Editing a minibinder for ribosomal RNA large subunit methyltransferase H

The binder covers a patch of helices and an adjoining loop on ribosomal RNA large subunit methyltransferase H from Nitrospirota. This surface mixes aromatic and aliphatic side chains with a few charged ones.

Target sequence: MAYKKKIRILWVGKTREGYLQAGIDRYTGLLKHHADLQIKTIREERGCKDRNLAIKKEGERILRAVDGDFILLSERGILLDSLKFAELLDRRERLTFVLGGPFGVDRPVYEGAEMVLSLSPLTFTHEMSRLILLEQLYRAFTIIKGKGYHY

Starting binder: QSAEEQQMELMRRIFENLFAGADDEKSLEILKKLLRALRKQFGDSPRIQELIQSMLEEVEKAQEELSQ

Modelled complex:
Amino acid sequence: MAYKKKIRILWVGKTREGYLQAGIDRYTGLLKHHADLQIKTIREERGCKDRNLAIKKEGERILRAVDGDFILLSERGILLDSLKFAELLDRRERLTFVLGGPFGVDRPVYEGAEMVLSLSPLTFTHEMSRLILLEQLYRAFTIIKGKGYHY
Amino acid sequence: QSAEEQQMELMRRIFENLFAGADDEKSLEILKKLLRALRKQFGDSPRIQELIQSMLEEVEKAQEELSQ
């Protein structure tokens, strides 16, 4: 029996750059053939003078919104190549990814994560990282689909 | 494979997937904005700058073909 994988992505704040939203929409469309994809925008704590308090409140919202285990994406995470990332995806029926806001996430979110990953040696803006994740997911499904040619 | 080559492959994949879906003037302009943002993100490599310039030229050619 074949199951369509469930992928949840949580990220903090709206995507404000129209060209990024267009890229996100394109890859979301490509991904719908491979997975049941849900994207949830966590409310950003804007206007707070205390950056640490803002990040803490955002972290509390993240932890309330996750349902079970999750993978945190962070430039400080373990770098996985595309084959390893595809293997991670292939072995699971369900994955939840979390991306923080412009200033990252607080310690409880790091400590609550099943795994902390980086998908590139490069540092991206938090909004660009959304597009990069979707592209890497699409590539991972392409690798899974072609798995019989390379081992 | 170098970090630069990985960056170039990433950009090629993004470009190919977005360009394939870009069939009107608005979508081509949006793609050019994305390419300029990627250029800024990866700014210091002559090879990456040359790659992105070639992608921009390909989009501009498509824009010219639409206007004919």

The binder has 68 residues in three helices, and the first two meet the target. All structures and binding effects here are computed, not measured. Each candidate edits the baseline, the best binder so far. Residues belong to the binder unless marked as the target's.

Problem. Should we expect E to A at position 64 to boost binding?

Solution. No, expect essentially no change, so the baseline stays. Neither side chain makes steady target contact from this third-helix site.

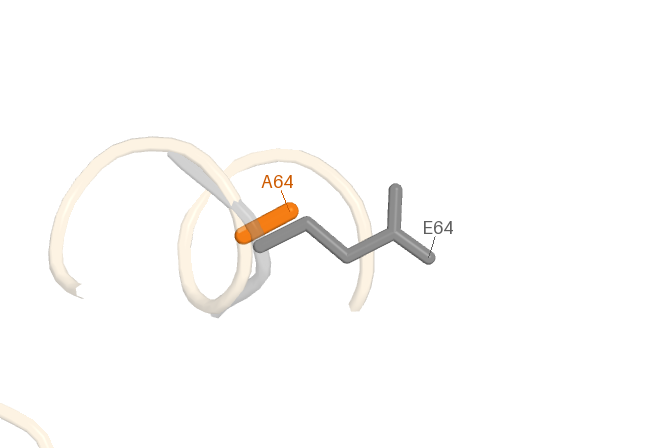
E to A at position 64, with no target residue close enough to draw; close-ups show old side chains in gray, new ones in orange and target residues in blue. Dashes in these pictures mark polar contacts in a single prediction; only those that persist from model to model count as bonds in the text.

Problem. If we introduce R to Y at position 13, L to M at 18 and Q to A at 41, does predicted binding go down?

Solution. Yes, it drops sharply, and the edits are discarded. In the baseline, R13 forms a salt bridge with target E135, L18 rests against target R26 and Y27, and Q41 hydrogen-bonds to the target's T123 backbone. The candidate cannot be placed reliably. Losing two polar links may matter, but no edit is isolated.

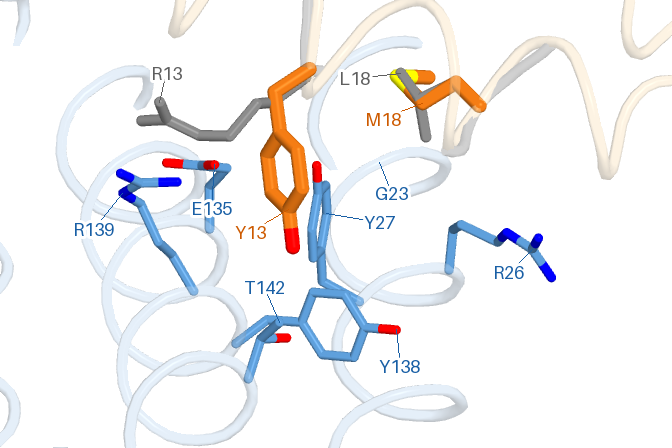
R to Y at position 13 and L to M at 18, overlaid on the baseline pose near target R26, Y27, E135 and R139.

Problem. With A to G at position 20, G to K at 21 and L to A at 34, is binding predicted to be tighter or looser?

Solution. Much looser, so the baseline stands. A20 and G21 only graze target R26, whereas L34 nestles against target Y19 and L131. The candidate's binding mode is uncertain. Alanine may leave a hydrophobic gap, though the glycine edits could also disturb the end of the first helix.

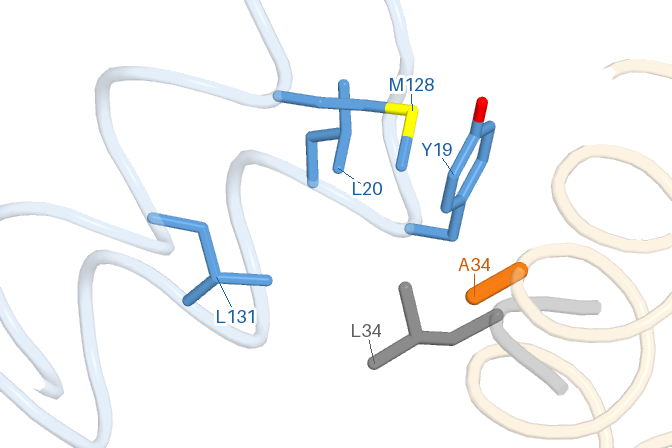
L to A at position 34, with target Y19, L20, M128 and L131.

Problem. Is the candidate with Q to W at position 7, L to Y at 10 and A to D at 37 a stronger predicted binder?

Solution. No, it is far weaker and is set aside. W7 adds target F124 to an existing contact with target L122. Y10 keeps target I132, leaves target E135 and hydrogen-bonds to the target's L119 backbone. On the second helix, D37 loses alanine's contact with target Y19, while L34, Q41 and F42 each lose a contact. Bulky rings or the new charge may unseat that helix, outweighing the gains.

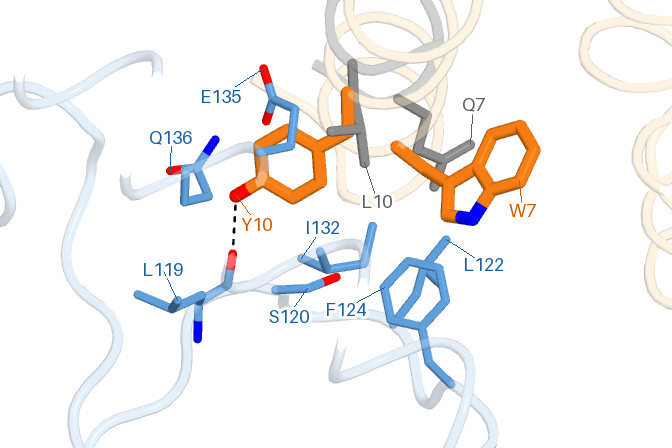
L to Y at position 10 and Q to W at 7, with target L119, L122, F124, I132 and E135.

Problem. Is K to A at position 61 likely to boost binding?

Solution. No, the prediction is about the same, and K61 stays. Both residues sit on the third helix without a lasting target contact.

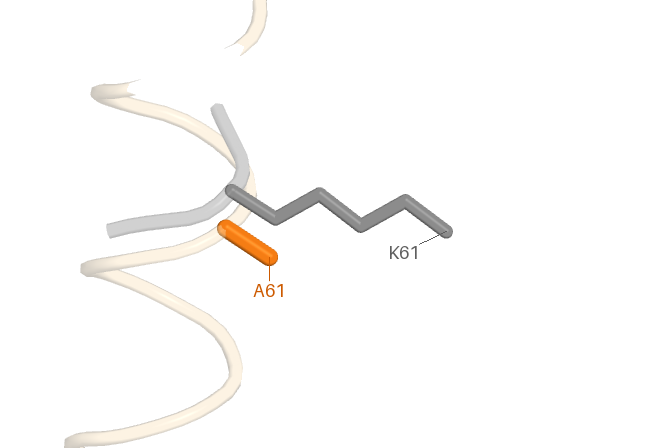
K to A at position 61, with no target residue near enough to show.

Problem. Does K to R at position 33 lower predicted binding?

Solution. No, it holds steady, leaving the baseline unchanged. Both long side chains lie against target Y19, and arginine finds no additional partner.

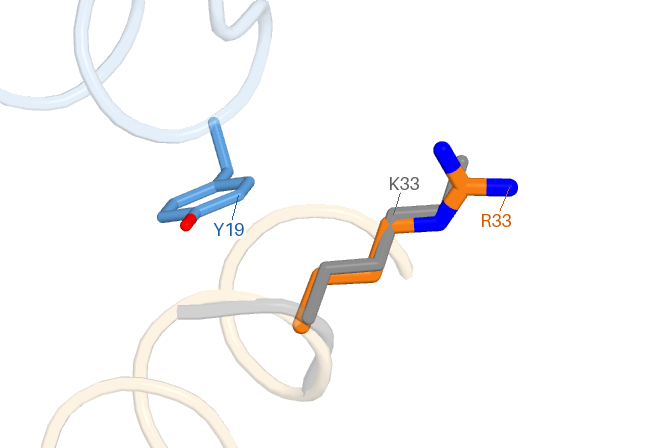
K to R at position 33, beside target Y19.

Problem. Does Q to M at position 41 make modelled binding tighter or looser?

Solution. Looser, so Q41 remains. Methionine keeps contact with target F124 and adds target M128, but cannot replace glutamine's hydrogen bond to the target's T123 backbone. That bond appears to be worth more than the extra nonpolar contact.

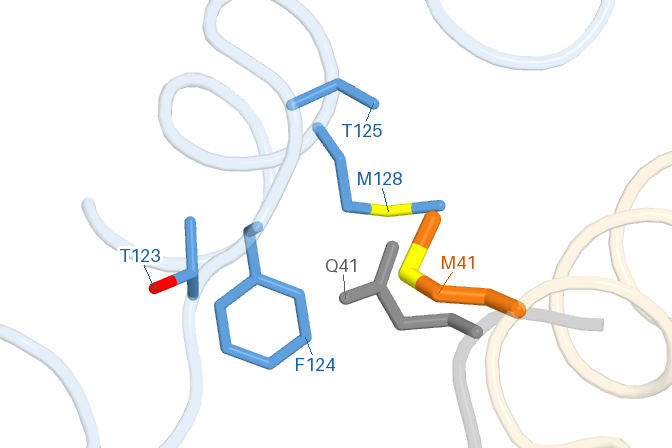
Q to M at position 41, with target T123, F124 and M128.

Problem. Does Q to M at position 7 give a stronger predicted binder?

Solution. No, an equivalent one, and the edit is not kept. Methionine retains glutamine's contact with target L122 and also reaches target F124, without clear benefit.

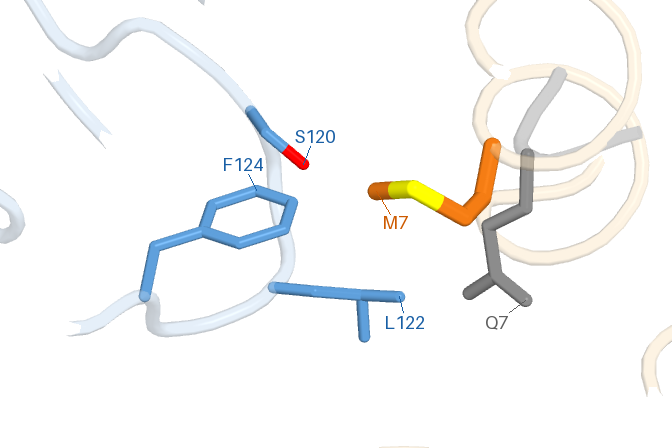
Q to M at position 7, with target L122 and F124.

Problem. Should we expect a boost from L to K at position 10, L to W at 34 and F to L at 42?

Solution. No, expect a steep decline, so none carries forward. In the baseline, L10 touches target I132 and E135, L34 touches target Y19 and L131, and F42 touches target L122 and F124. No dependable complex emerges for the candidate. Added charge, crowding and a lost ring are all plausible causes.

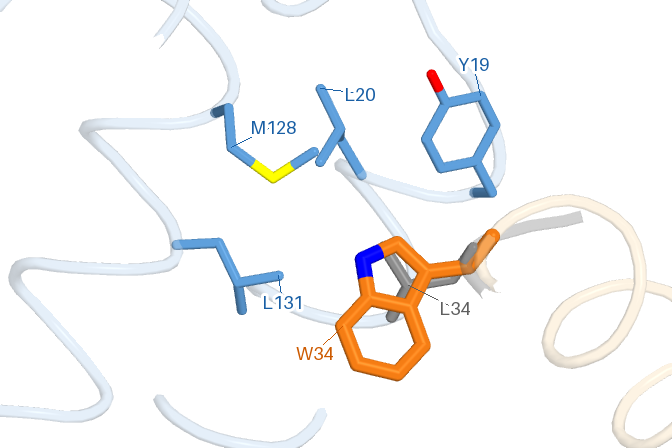
L to W at position 34, overlaid on the baseline pose beside target Y19, M128 and L131.

Problem. If we introduce Q to E at position 6, N to W at 17 and I to V at 30, does predicted binding fall?

Solution. Yes, a long way, and the baseline is retained. Q6 has no steady target contact, I30 meets target Y19 and A22, and N17 hydrogen-bonds with target R26 and Y27. The candidate's placement is unreliable. Tryptophan may fit poorly in asparagine's small polar site, but the three effects cannot be separated.

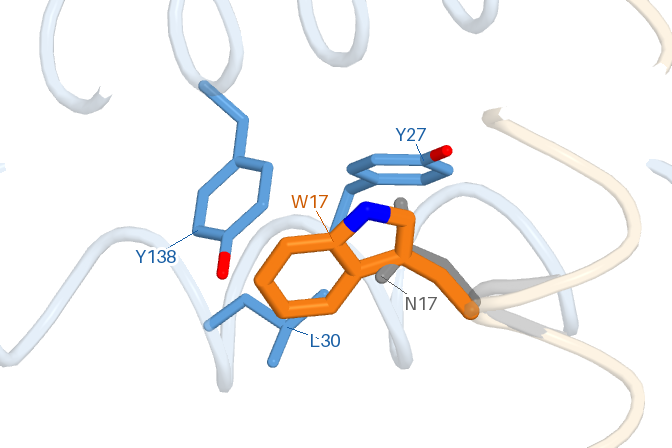
N to W at position 17, overlaid on the baseline pose near target Y27, L30 and Y138.

Problem. With Q to V at position 7, is the binder predicted to hold more tightly or more loosely?

Solution. More tightly, and this becomes the baseline. Valine keeps target L122 and adds target P121. Elsewhere, Q6 gains target P121, L10 gains target F124 and L34 gains target M128. Since methionine makes no difference here, valine's compact shape, more than hydrophobicity alone, may let the binder settle closer.

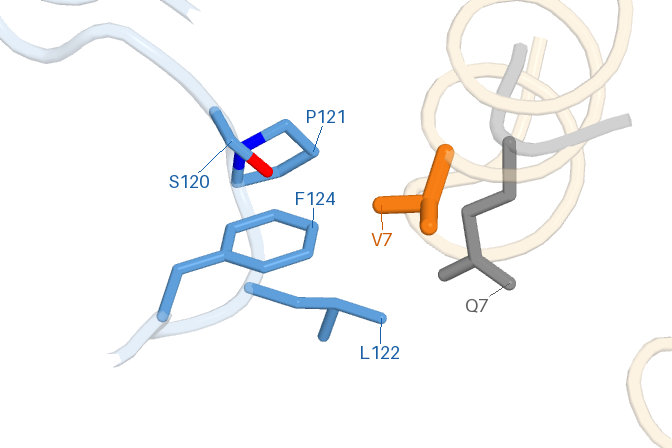
Q to V at position 7, with target P121, L122 and F124.

Problem. Does I to Y at position 30 make a stronger predicted binder?

Solution. Yes, stronger, and Y30 joins V7 in the baseline. Tyrosine preserves isoleucine's contacts with target Y19 and A22 and extends to target G18. Glycine has no side chain, which probably leaves room for the ring to lie against the target helix.

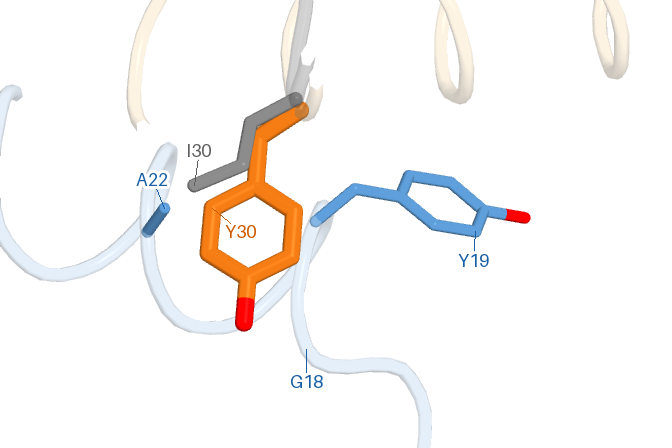
I to Y at position 30, with target G18, Y19 and A22.

Problem. Can we expect R to Q at position 47 to improve binding?

Solution. No, expect much the same, so R47 stays. Neither residue engages the target consistently from this third-helix position.

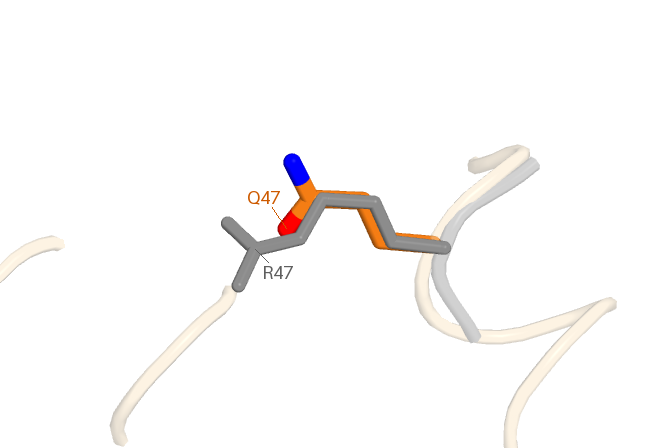
R to Q at position 47, with no target residue within drawing range.

Problem. If we make L to F at position 38, Q to H at 41 and Q to D at 53, does predicted binding go down?

Solution. No, it goes up, and all three enter the baseline. F38 keeps target M128 and adds target F124. H41 touches both while preserving the hydrogen bond to the target's T123 backbone, which methionine loses. M11 also gains target F124, although L34 loses target M128. Position 53 has no steady contact before or after. Fuller packing around target F124 plausibly helps, but no single edit can be credited.

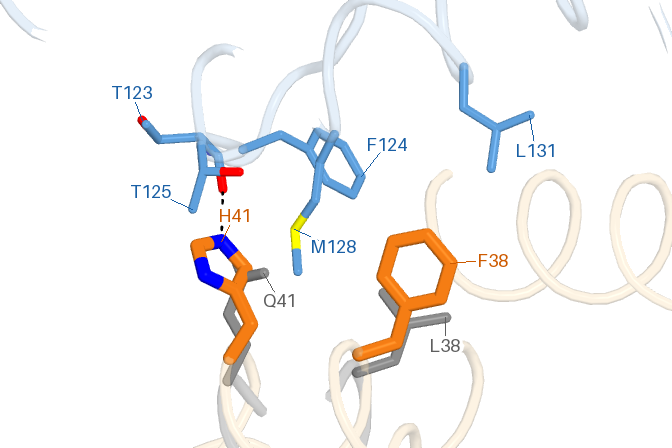
Q to H at position 41 and L to F at 38, with target T123, F124 and M128.

Problem. Does R to Q at position 36 tighten or loosen predicted binding?

Solution. Neither, and the baseline stays. Although it lies on the second helix, this position makes no steady target contact with either side chain.

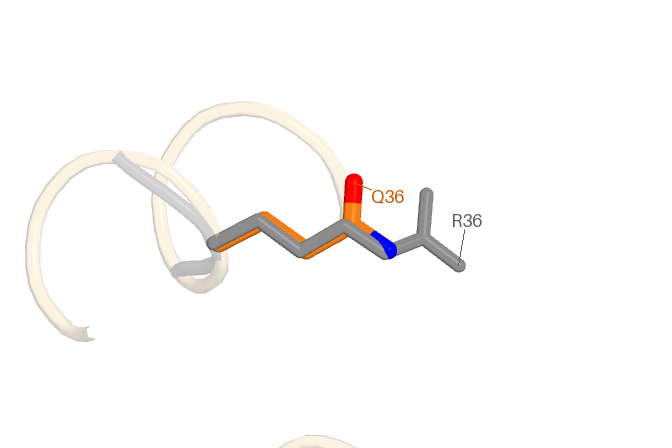
R to Q at position 36, with no target residue close enough to appear.

Problem. Is the candidate with F to L at position 19, K to Q at 33 and I to V at 52 predicted to be stronger?

Solution. No, it is about equal and is not adopted. Positions 19 and 52 remain off the interface, and Q33 leans on target Y19 as lysine does, suggesting the charge is dispensable. I14 gains target L131, while L10 loses target E135 and M11 loses target F124.

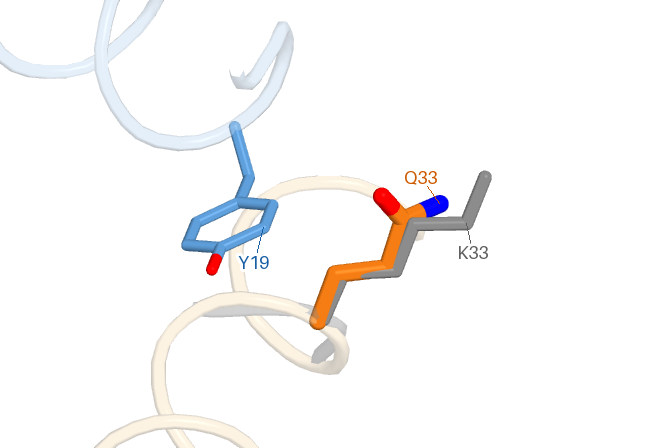
K to Q at position 33, beside target Y19.

The best design overall carries Q to V at position 7, I to Y at 30, L to F at 38, Q to H at 41 and Q to D at 53. It is predicted to bind far better than the start, with a confidently modelled interface.

Final binder: QSAEEQVMELMRRIFENLFAGADDEKSLEYLKKLLRAFRKHFGDSPRIQELIDSMLEEVEKAQEELSQ

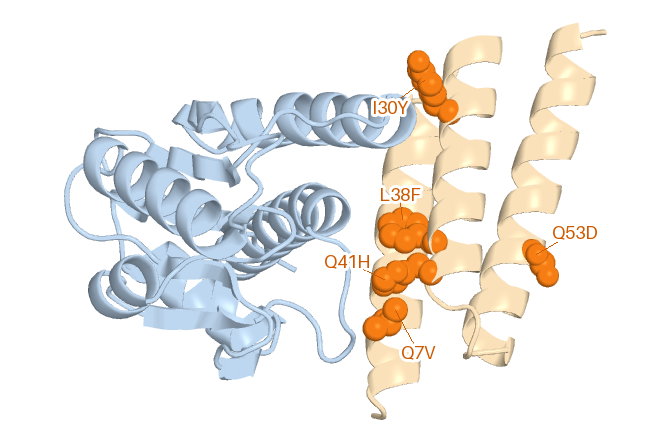
The whole final complex, with the target pale blue, the binder pale orange and side chains that differ from the start as orange spheres.

The predictions favor nonpolar cover for the target's loop and nearby helices: compact valine at position 7 by target L122, leucine at 10 by target I132, and phenylalanines at 38 and 42 by target F124. Around target Y19, they favor tyrosine at 30, with leucine at 34 and alanine at 37 retained. Position 33 accepts lysine, arginine or glutamine.

The best model also keeps three polar anchors: R13 with target E135, N17 with target R26 and Y27, and a hydrogen-bonding side chain at 41 for the target's T123 backbone. Avoid trading that last bond for nonpolar contact alone. Be wary of charge at 10 or 37, large rings at 10 or 17, and resizing L34, though these warnings come only from combined edits. Single edits away from the interface, at 36, 47, 61 and 64, offer no predicted gain.